Target, the RGS domain of the developmental regulator FlbA from Emericella nidulans: SNNARLNHILQDPALRLLFREFLRFSLCEENLSFYIDVSEFTTQYHKFDKVGHFKKPDAVRETLAAAYGLYNAFLAPGSPCELNIDHALRNSLASRMTKAVGDDDSMLKSLQEVVQLFEMAQTSVFKLMSSDSVPKFLRDPKYSAI

Starting antibody Fv: VH: QVQLQESGPGLVKPSETLSLTCTVSGFSLSKYNGHWVRQAPGKGLEWLGVIAFYGFTEYNTPFTSRLTISVDTSKNQFSLKLSSVTAADTAVYYCARQKGESLDHWGQGTLVTVSS VL: EIVLTQSPDFQSVTPKEKVTITCRASQSVESNLHWYQQKPDQSPKLLIKHTSELLSGIPSRFSGSGSGTDFTLTINSLEAEDAATYYCQQFEVLPLTFGQGTKLEIK

Here is the predicted structure of the unmutated complex.
Amino acid sequence: SNNARLNHILQDPALRLLFREFLRFSLCEENLSFYIDVSEFTTQYHKFDKVGHFKKPDAVRETLAAAYGLYNAFLAPGSPCELNIDHALRNSLASRMTKAVGDDDSMLKSLQEVVQLFEMAQTSVFKLMSSDSVPKFLRDPKYSAI
Amino acid sequence: QVQLQESGPGLVKPSETLSLTCTVSGFSLSKYNGHWVRQAPGKGLEWLGVIAFYGFTEYNTPFTSRLTISVDTSKNQFSLKLSSVTAADTAVYYCARQKGESLDHWGQGTLVTVSS
Amino acid sequence: EIVLTQSPDFQSVTPKEKVTITCRASQSVESNLHWYQQKPDQSPKLLIKHTSELLSGIPSRFSGSGSGTDFTLTINSLEAEDAATYYCQQFEVLPLTFGQGTKLEIK
């Protein structure tokens, strides 16, 4: 399946670099950049959660700061790498980012909701790349011999 | 005691940049979000934007190209810069603190007049 | 963007009367609807958060109700000091929006 092909491409550093080059020429590189950056963010979040690191308020604040970086780079209106994602999903992220208030016991709950929304956006972008970009990449004469 | 105080020039020339500072006390900007809201003479309230303690900003749609909100937690201040102003930007400008999902404390407001 | 429409725009009221101000949202804001009072030459003051939660220090004659798209601010037995402009505000989605305001005057 194209999902399996995309996973293979993303796991192989050489194929991933070629796929990034293809997306750059297709003006879709931001989809891959977002996917990778969200994967790094969610991996770190889950590691911190598993070891109980979020009992420290500063750890929660730092993770919210990382979420802000992703939002500002890819999702904020007019951002340099703005993705074409569902308006309702983008609006939910913006609202939840605003509601993440630092001295409230609900700060961790807000972080959890932000992570879930980024995971939903990441899934949407993965499906887009799998259904559109992967078939084009594999058919392109420049890359099909590889 | 939670207090917010706006400061800045009351008169700005057209096409220049309006610059305001909100100085806060009784709470930490490292823990609360700050908002800017304005009110043209005789008119209603217009939300301009928000800055979160971790640097997140969001601006009302008409202002996205002209507005910058920033924070300096070491000075307990957050600021507004609105470029390319016209007479339509004449208003009382308020800063406000967000607690939860409402604006629970407001500054007294400062009138900014845009005139040549 | 969620548009909030208040009714009425203006009302002249006799003291001790019951006053009702409505706020209608263009789409659901669930219960994320807040009310502010603004007296002449003063900044807005938060009265009610989340539809019906009265802030500490606000007189019990103020109450709020509603959900979804239709909300009401009620003043039971108006006092002279309640002459002000009242605004509803939603925070369900950004941008934050305010109603156009309802001005109450004392007869």
């Amino acid at each position: 399946s194209n999902n399996a092909r995309l996973n293979h491409i993303l796991q192989d550093p050489a194929l991933r670099l070629l796929f990034r080059e293809f997306l750059r020429f297709s003006l879709c590189e931001e989809n891959l950049s977002f996917y990778i950056d969200v994967s790094e963010f969610t991996t770190q979040y889950h590691k911190f959660d598993k070891v109980g690191h979020f009992k420290k308020p500063d750890a929660v604040r730092e993770t919210l700061a990382a979420a802000y970086g992703l939002y500002n780079a890819f999702l904020a209106p007019g951002s340099p790498c703005e993705l074409n994602i569902d308006h309702a999903l983008r609006n939910s992220l913006a609202s939840r980012m605003t509601k993440a208030v630092g001295d409230d016991d609900s700060m961790l709950k807000s972080l959890q909701e932000v992570v879930q929304l980024f995971e939903m956006a990441q899934t949407s972008v993965f499906k887009l790349m799998s259904s559109d970009s992967v078939p084009k990449f594999l058919r392109d004469p420049k890359y099909s011999a590889i | 005691q939670v207090q917010l105080q706006e400061s800045g020039p009351g008169l700005v020339k057209p096409s220049e940049t309006l610059s305001l500072t909100c100085t806060v006390s009784g709470f930490s900007l490292s823990k609360y979000n700050g908002h800017w809201v304005r009110q043209a003479p005789g008119k209603g309230l217009e939300w301009l934007g928000v800055i979160a303690f971790y640097g997140f900003t969001e601006y009302n749609t008409p202002f996205t190209s002209r507005l910058t909100i920033s924070v300096d937690t070491s000075k307990n201040q957050f600021s507004l810069k609105l470029s390319s102003v016209t007479a339509a930007d004449t208003a009382v400008y308020y800063c406000a603190r967000q607690k939860g999902e409402s604006l629970d404390h407001w500054g007294q407001g400062t009138l900014v007049t845009v005139s040549s | 963007e969620i548009v909030l429409t208040q009714s009425p725009d203006f009302q002249s009221v006799t003291p001790k009367e019951k006053v009702t101000i409505t706020c209608r949202a263009s789409q659901s804001v669930e219960s994320n609807l807040h009310w502010y009072q603004q007296k002449p030459d003063q900044s807005p003051k938060l009265l009610i958060k989340h539809t019906s939660e009265l802030l500490s220090g606000i007189p019990s004659r103020f109450s709020g109700s509603g959900s979804g798209t239709d909300f009401t601010l009620t003043i039971n037995s108006l006092e002279a000091e309640d002459a002000a402009t009242y605004y509803c505000q939603q925070f369900e989605v950004l941008p934050l929006t305010f109603g156009q305001g309802t001005k109450l005057e004392i007869k």

The site combines a helical face of the target, from Arg61 to Asn72, with a second helical stretch, Asn91 to Thr98, and the loop that follows, Lys99 to Gly102. Antibody residues are always marked heavy or light, and unmarked residues are the target's. Numbering is sequential along each chain. Every structure and every effect on binding here is computed, not measured.

## Trial 1: heavy 32

Heavy Tyr32, in CDR-H1, has no stable contact with the target and goes to Lys. The variant probably ranks worse than the start. Its pose is too uncertain to show why.

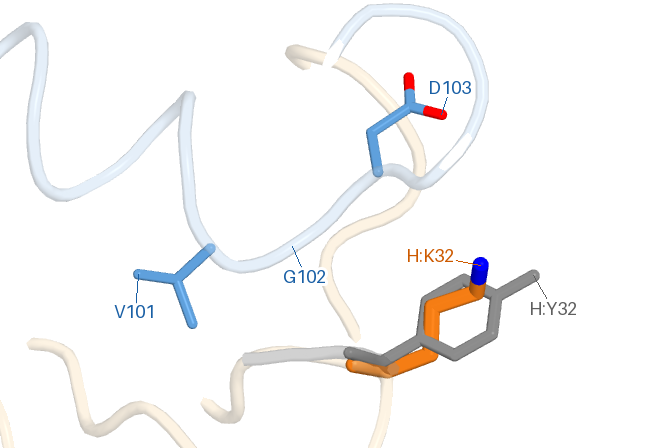
Heavy Tyr32 to Lys near Val101, Gly102 and Asp103, with the old side chain gray, the new one orange and target residues blue. Each close-up shows one of several predicted models, with close polar atoms joined by dashes; some don't hold up in repeat predictions, and the text doesn't count them.

## Trial 2: heavy 56

Heavy Phe56 to Val shrinks a CDR-H2 side chain lying against Tyr68, Tyr71, Ala94, Met97 and Thr98. The ranking hardly moves, so the start remains the running best. Val has no reliable pose, but the ring may matter less than its contacts suggest.

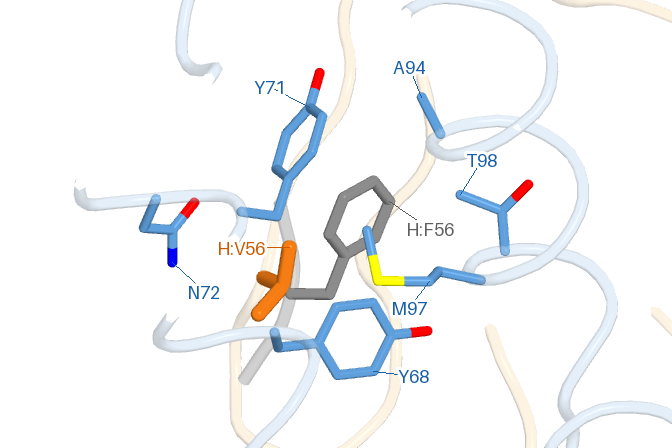
Heavy Phe56 to Val, with Tyr68, Tyr71, Met97 and Thr98.

## Trial 3: heavy 53 and 57

Two CDR-H2 swaps come together: heavy Phe53 to Glu and heavy Thr57 to Trp. The Phe rests on Arg61 and Val101, while the Thr only grazes Tyr68. The pair ranks worse and is dropped. Lost aromatic packing is plausible, but there is no dependable pose, and neither swap is tested alone.

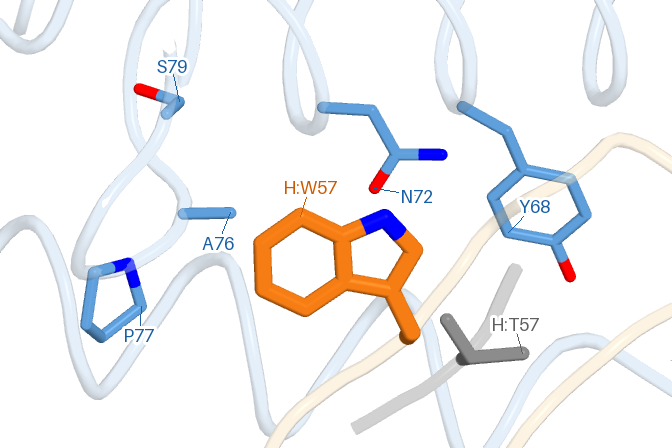
Heavy Thr57 to Trp, with Tyr68, Asn72 and Pro77.

## Trial 4: heavy 54

Heavy Tyr54 to Met replaces a CDR-H2 residue that contacts Leu64, Ala65, Tyr68 and Met97 and hydrogen bonds to the Met97 backbone. This ranks better and becomes the running best.

Met itself packs only against Ala65, but heavy Phe53 now reaches Tyr68, heavy Gln98 meets Val101 and light Phe91 meets Lys99. Heavy Glu101 loses its salt bridge to Lys99. A slimmer, flexible side chain probably lets the surrounding loops settle more favorably.

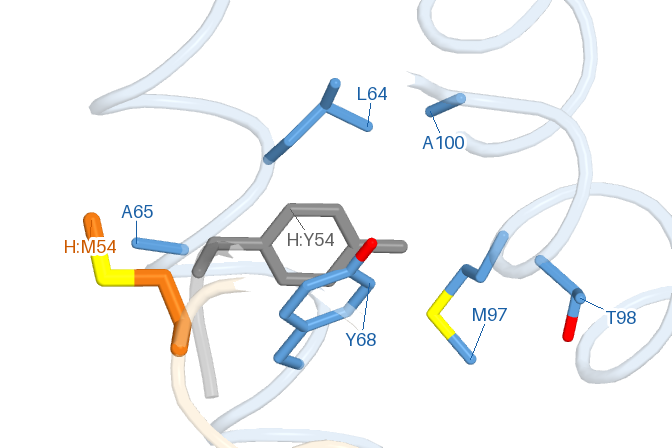
Heavy Tyr54 to Met, with Leu64, Ala65, Tyr68 and Met97.

## Trial 5: light 92

Light Glu92, in CDR-L3, holds Lys99 through a salt bridge and a backbone hydrogen bond. Swapped to Trp, it ranks about the same, so Glu stays. The backbone bond survives without the charge, and new packing by heavy Phe53 against Leu64 and Ala100 may offset the loss.

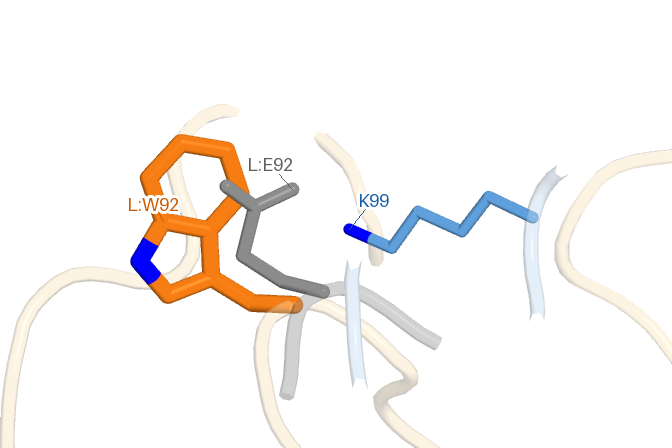
Light Glu92 to Trp beside Lys99.

## Trial 6: heavy 32 and light 94

Heavy Tyr32 to Arg is paired with light Leu94 to Thr. The Tyr has no steady partner, while the Leu sits against Ala94 and Ser95, its backbone bonded to Ser95. The result is level with the running best, and neither swap is kept.

Arg hydrogen bonds to the Gly102 backbone and Thr adds a bond to Ser95. These may only repay the cost of taking polar groups out of water.

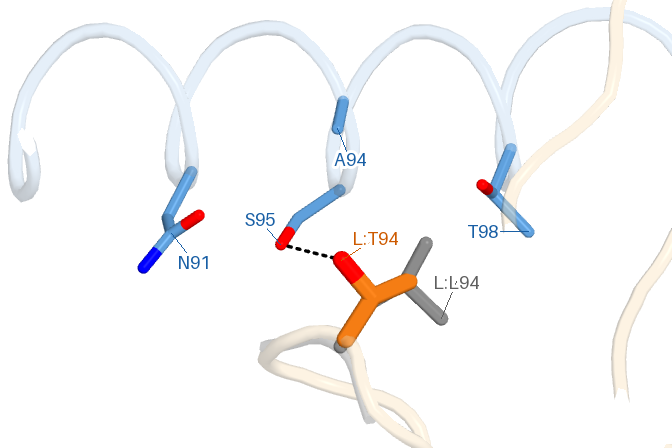
Light Leu94 to Thr, with Ala94, Ser95 and Thr98.

## Trial 7: heavy 30 and 99

Heavy Ser30, which brushes Arg61, goes to Asp, and heavy Lys99, a CDR-H3 residue without a lasting contact, goes to Met. Together they rank worse.

Asp forms no salt bridge with Arg61, and Met scarcely reaches Gly102. Light Glu92 loses its salt bridge to Lys99, so the cost may be indirect, though it cannot be assigned to either swap.

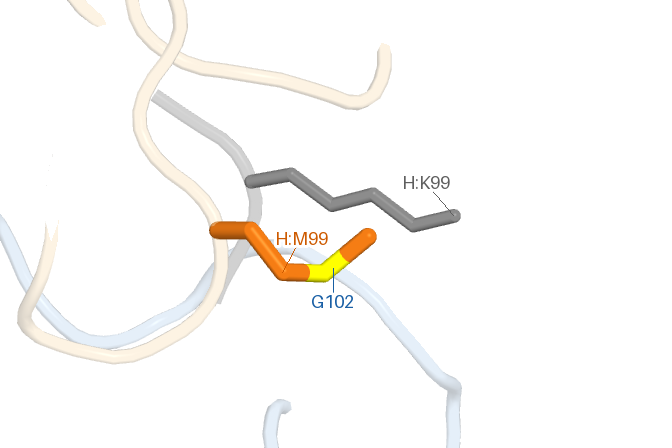
Heavy Lys99 to Met beside Gly102.

## Trial 8: heavy 31

Heavy Lys31 to Leu changes a residue bonded to Gly102 backbone to backbone. The ranking is essentially unchanged, and Lys stays. Leu only skims Arg61, Val101 and Gly102, which suggests that neither side chain contributes much.

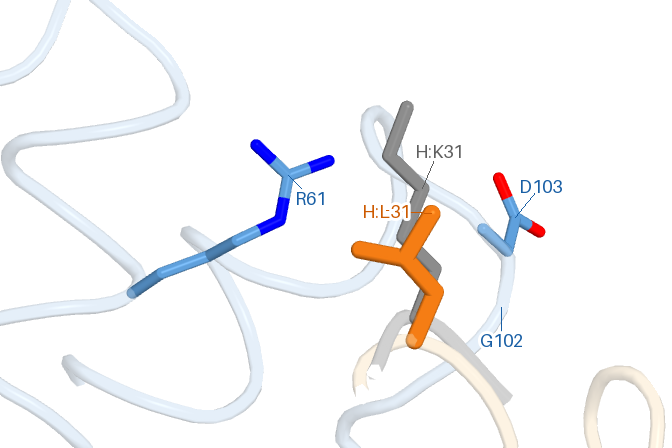
Heavy Lys31 to Leu, with Arg61, Gly102 and Asp103.

## Trial 9: heavy 54

Heavy Met54, resting on Ala65, goes to Ile. It ranks worse, so Met carries forward. Ile touches both Ala65 and Tyr68, but heavy Ala52 and heavy Phe53 come off Tyr68. Both a branched Ile and the original bulky Tyr may keep these neighbors from seating as they do with Met.

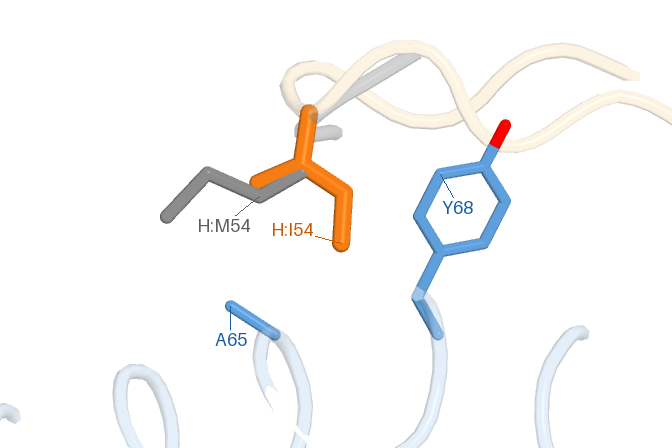
Heavy Met54 to Ile, with Ala65 and Tyr68.

## Trial 10: heavy 58

Heavy Glu58, which hydrogen bonds to Tyr71 and lies against Ala94, goes to Phe. The two rank about equally, and Glu is retained. The ring contacts Asn91 and Ala94, apparently an even trade of a hydrogen bond for packing.

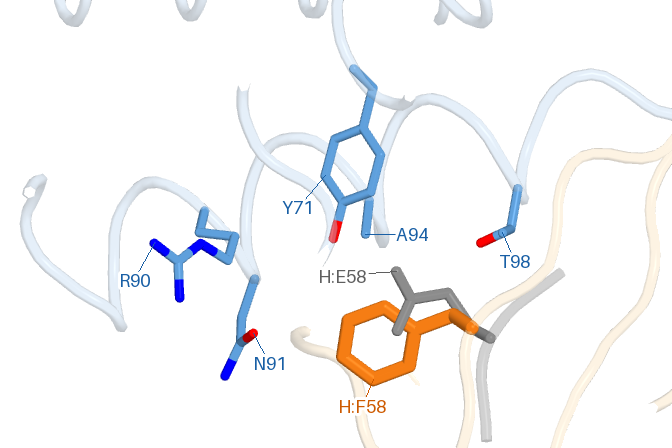
Heavy Glu58 to Phe, with Tyr71, Asn91 and Ala94.

## Trial 11: heavy 99 and light 93

Heavy Lys99 to Asn comes with light Val93 to Leu. The Lys has no regular partner, and the Val just brushes Ser95. The pair ranks better, and both enter the running best.

The new contacts are faint: Asn with Gly102 and Asp103, Leu with Asn91, Ser92 and Ser95. Heavy Tyr32 also settles against Gly102. A closer fit at the rim is possible, but this trial cannot divide the credit.

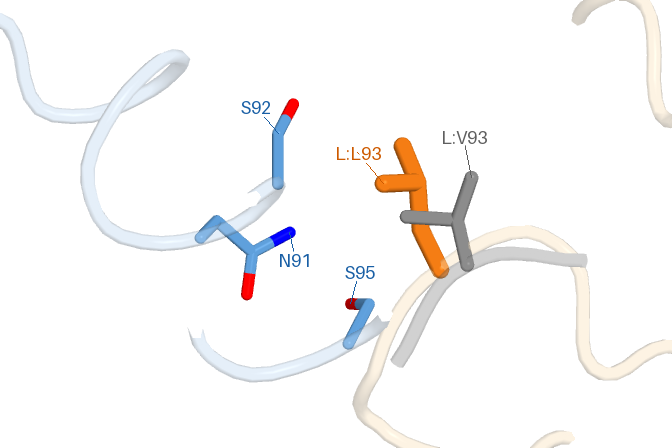
Light Val93 to Leu, with Asn91, Ser92 and Ser95.

## Trial 12: light 93

Light Leu93, lightly touching Asn91, Ser92 and Ser95, goes back to Val while heavy Asn99 stays. The reversal ranks worse, so Leu itself helps in this background and is kept. Val no longer reaches Ser92, and heavy Phe56 leaves Ala94. Leu's extra length may help position the antibody along this helix.

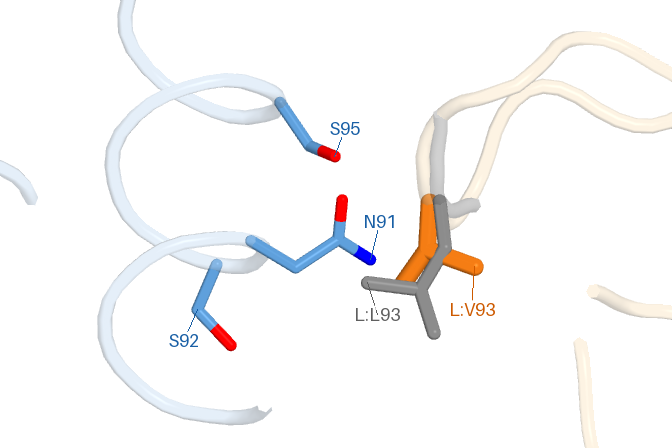
Light Leu93 to Val, with Asn91, Ser92 and Ser95.

## Trial 13: light 92

Light Glu92 to Thr again replaces the salt bridge partner of Lys99. This ranks worse than the running best. The backbone bond persists, but the bridge goes, as do the contacts of heavy Met54 with Ala65 and heavy Phe56 with Tyr68.

Since Trp is tolerated in trial 5, lost charge is an incomplete explanation. Short, branched Thr may shift the pose without offering compensation.

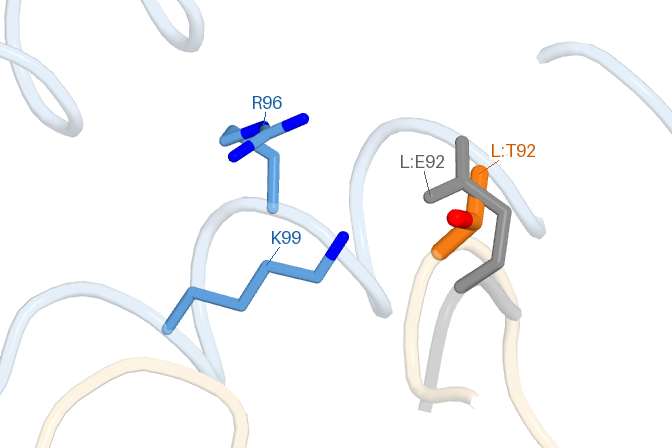
Light Glu92 to Thr, with Arg96 and Lys99.

## Trial 14: heavy 56

Heavy Phe56, now against Tyr68, Tyr71, Ala94 and Met97, goes to Leu. The ranking holds steady, and Phe stays. Leu keeps only the Tyr71 contact. As with Val, a smaller hydrophobic residue seems sufficient, although the contacts do not explain why.

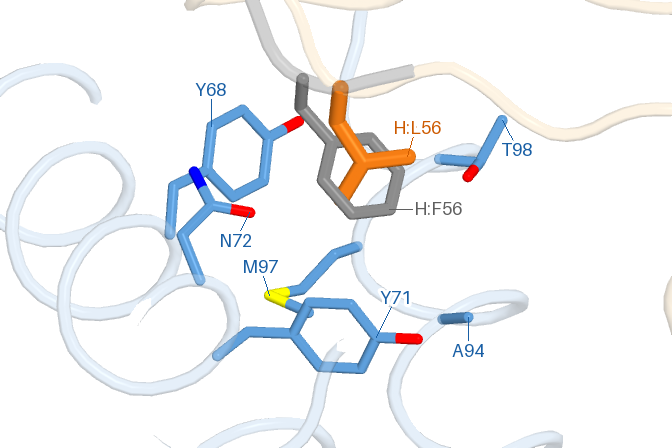
Heavy Phe56 to Leu, with Tyr68, Tyr71, Ala94 and Met97.

## Trial 15: light 91

Light Phe91 to Gln changes a CDR-L3 residue that leans on Thr98 and makes a backbone hydrogen bond to Lys99. It ranks better and is carried forward.

Gln only grazes Lys99, but heavy Gln98 gains a bond to the Lys99 backbone, heavy Glu101 meets Ala100 and heavy Phe56 meets Thr98, while CDR-H1 lets go of Gly102. Removing the ring probably gives CDR-H3 room to close on the target loop.

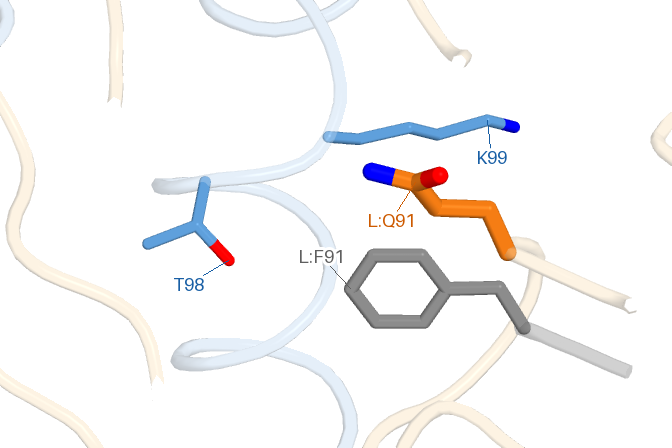
Light Phe91 to Gln, with Thr98 and Lys99.

## The resulting design

The overall best combines heavy Tyr54 to Met, heavy Lys99 to Asn, light Phe91 to Gln and light Val93 to Leu. It ranks far better than the start, with a confidently predicted interface.

Its sequence: VH: QVQLQESGPGLVKPSETLSLTCTVSGFSLSKYNGHWVRQAPGKGLEWLGVIAFMGFTEYNTPFTSRLTISVDTSKNQFSLKLSSVTAADTAVYYCARQNGESLDHWGQGTLVTVSS VL: EIVLTQSPDFQSVTPKEKVTITCRASQSVESNLHWYQQKPDQSPKLLIKHTSELLSGIPSRFSGSGSGTDFTLTINSLEAEDAATYYCQQQELLPLTFGQGTKLEIK

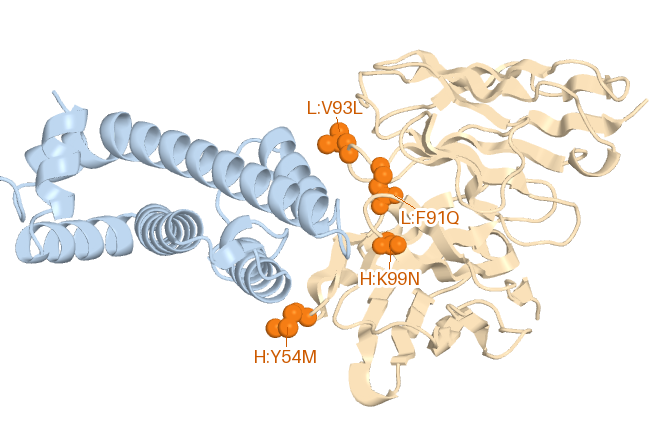
The whole final complex, target pale blue and antibody pale orange, with side chains that differ from the start as orange spheres.

## What this target wants

The predictions favor a hydrophobic CDR-H2 against the helical face. Heavy Phe53 spans Arg61, Leu64, Tyr68 and Val101, helped at Tyr68 by heavy Ala52 and heavy Phe56. Heavy 54 does best with flexible Met, heavy 56 tolerates smaller hydrophobic residues, and heavy 58 accepts Glu or Phe.

From Thr98 to Val101, the favored model hydrogen bonds to the target backbone through heavy Asn33, heavy Gln98 and heavy Gly100. In CDR-L3, the predictions favor polar Gln at light 91 and Leu at light 93, with light Glu92 pairing with Arg96 and Lys99 and light Leu94 resting on Ala94 and Ser95.

They disfavor Tyr or Ile at heavy 54, Phe at light 91, Thr at light 92 and Val at light 93, as well as heavy Glu53 combined with heavy Trp57, and heavy Asp30 with heavy Met99. Judge a swap by the whole modelled interface: at heavy 54 and light 91, the preferred residue touches less of the target while others fit against it more closely.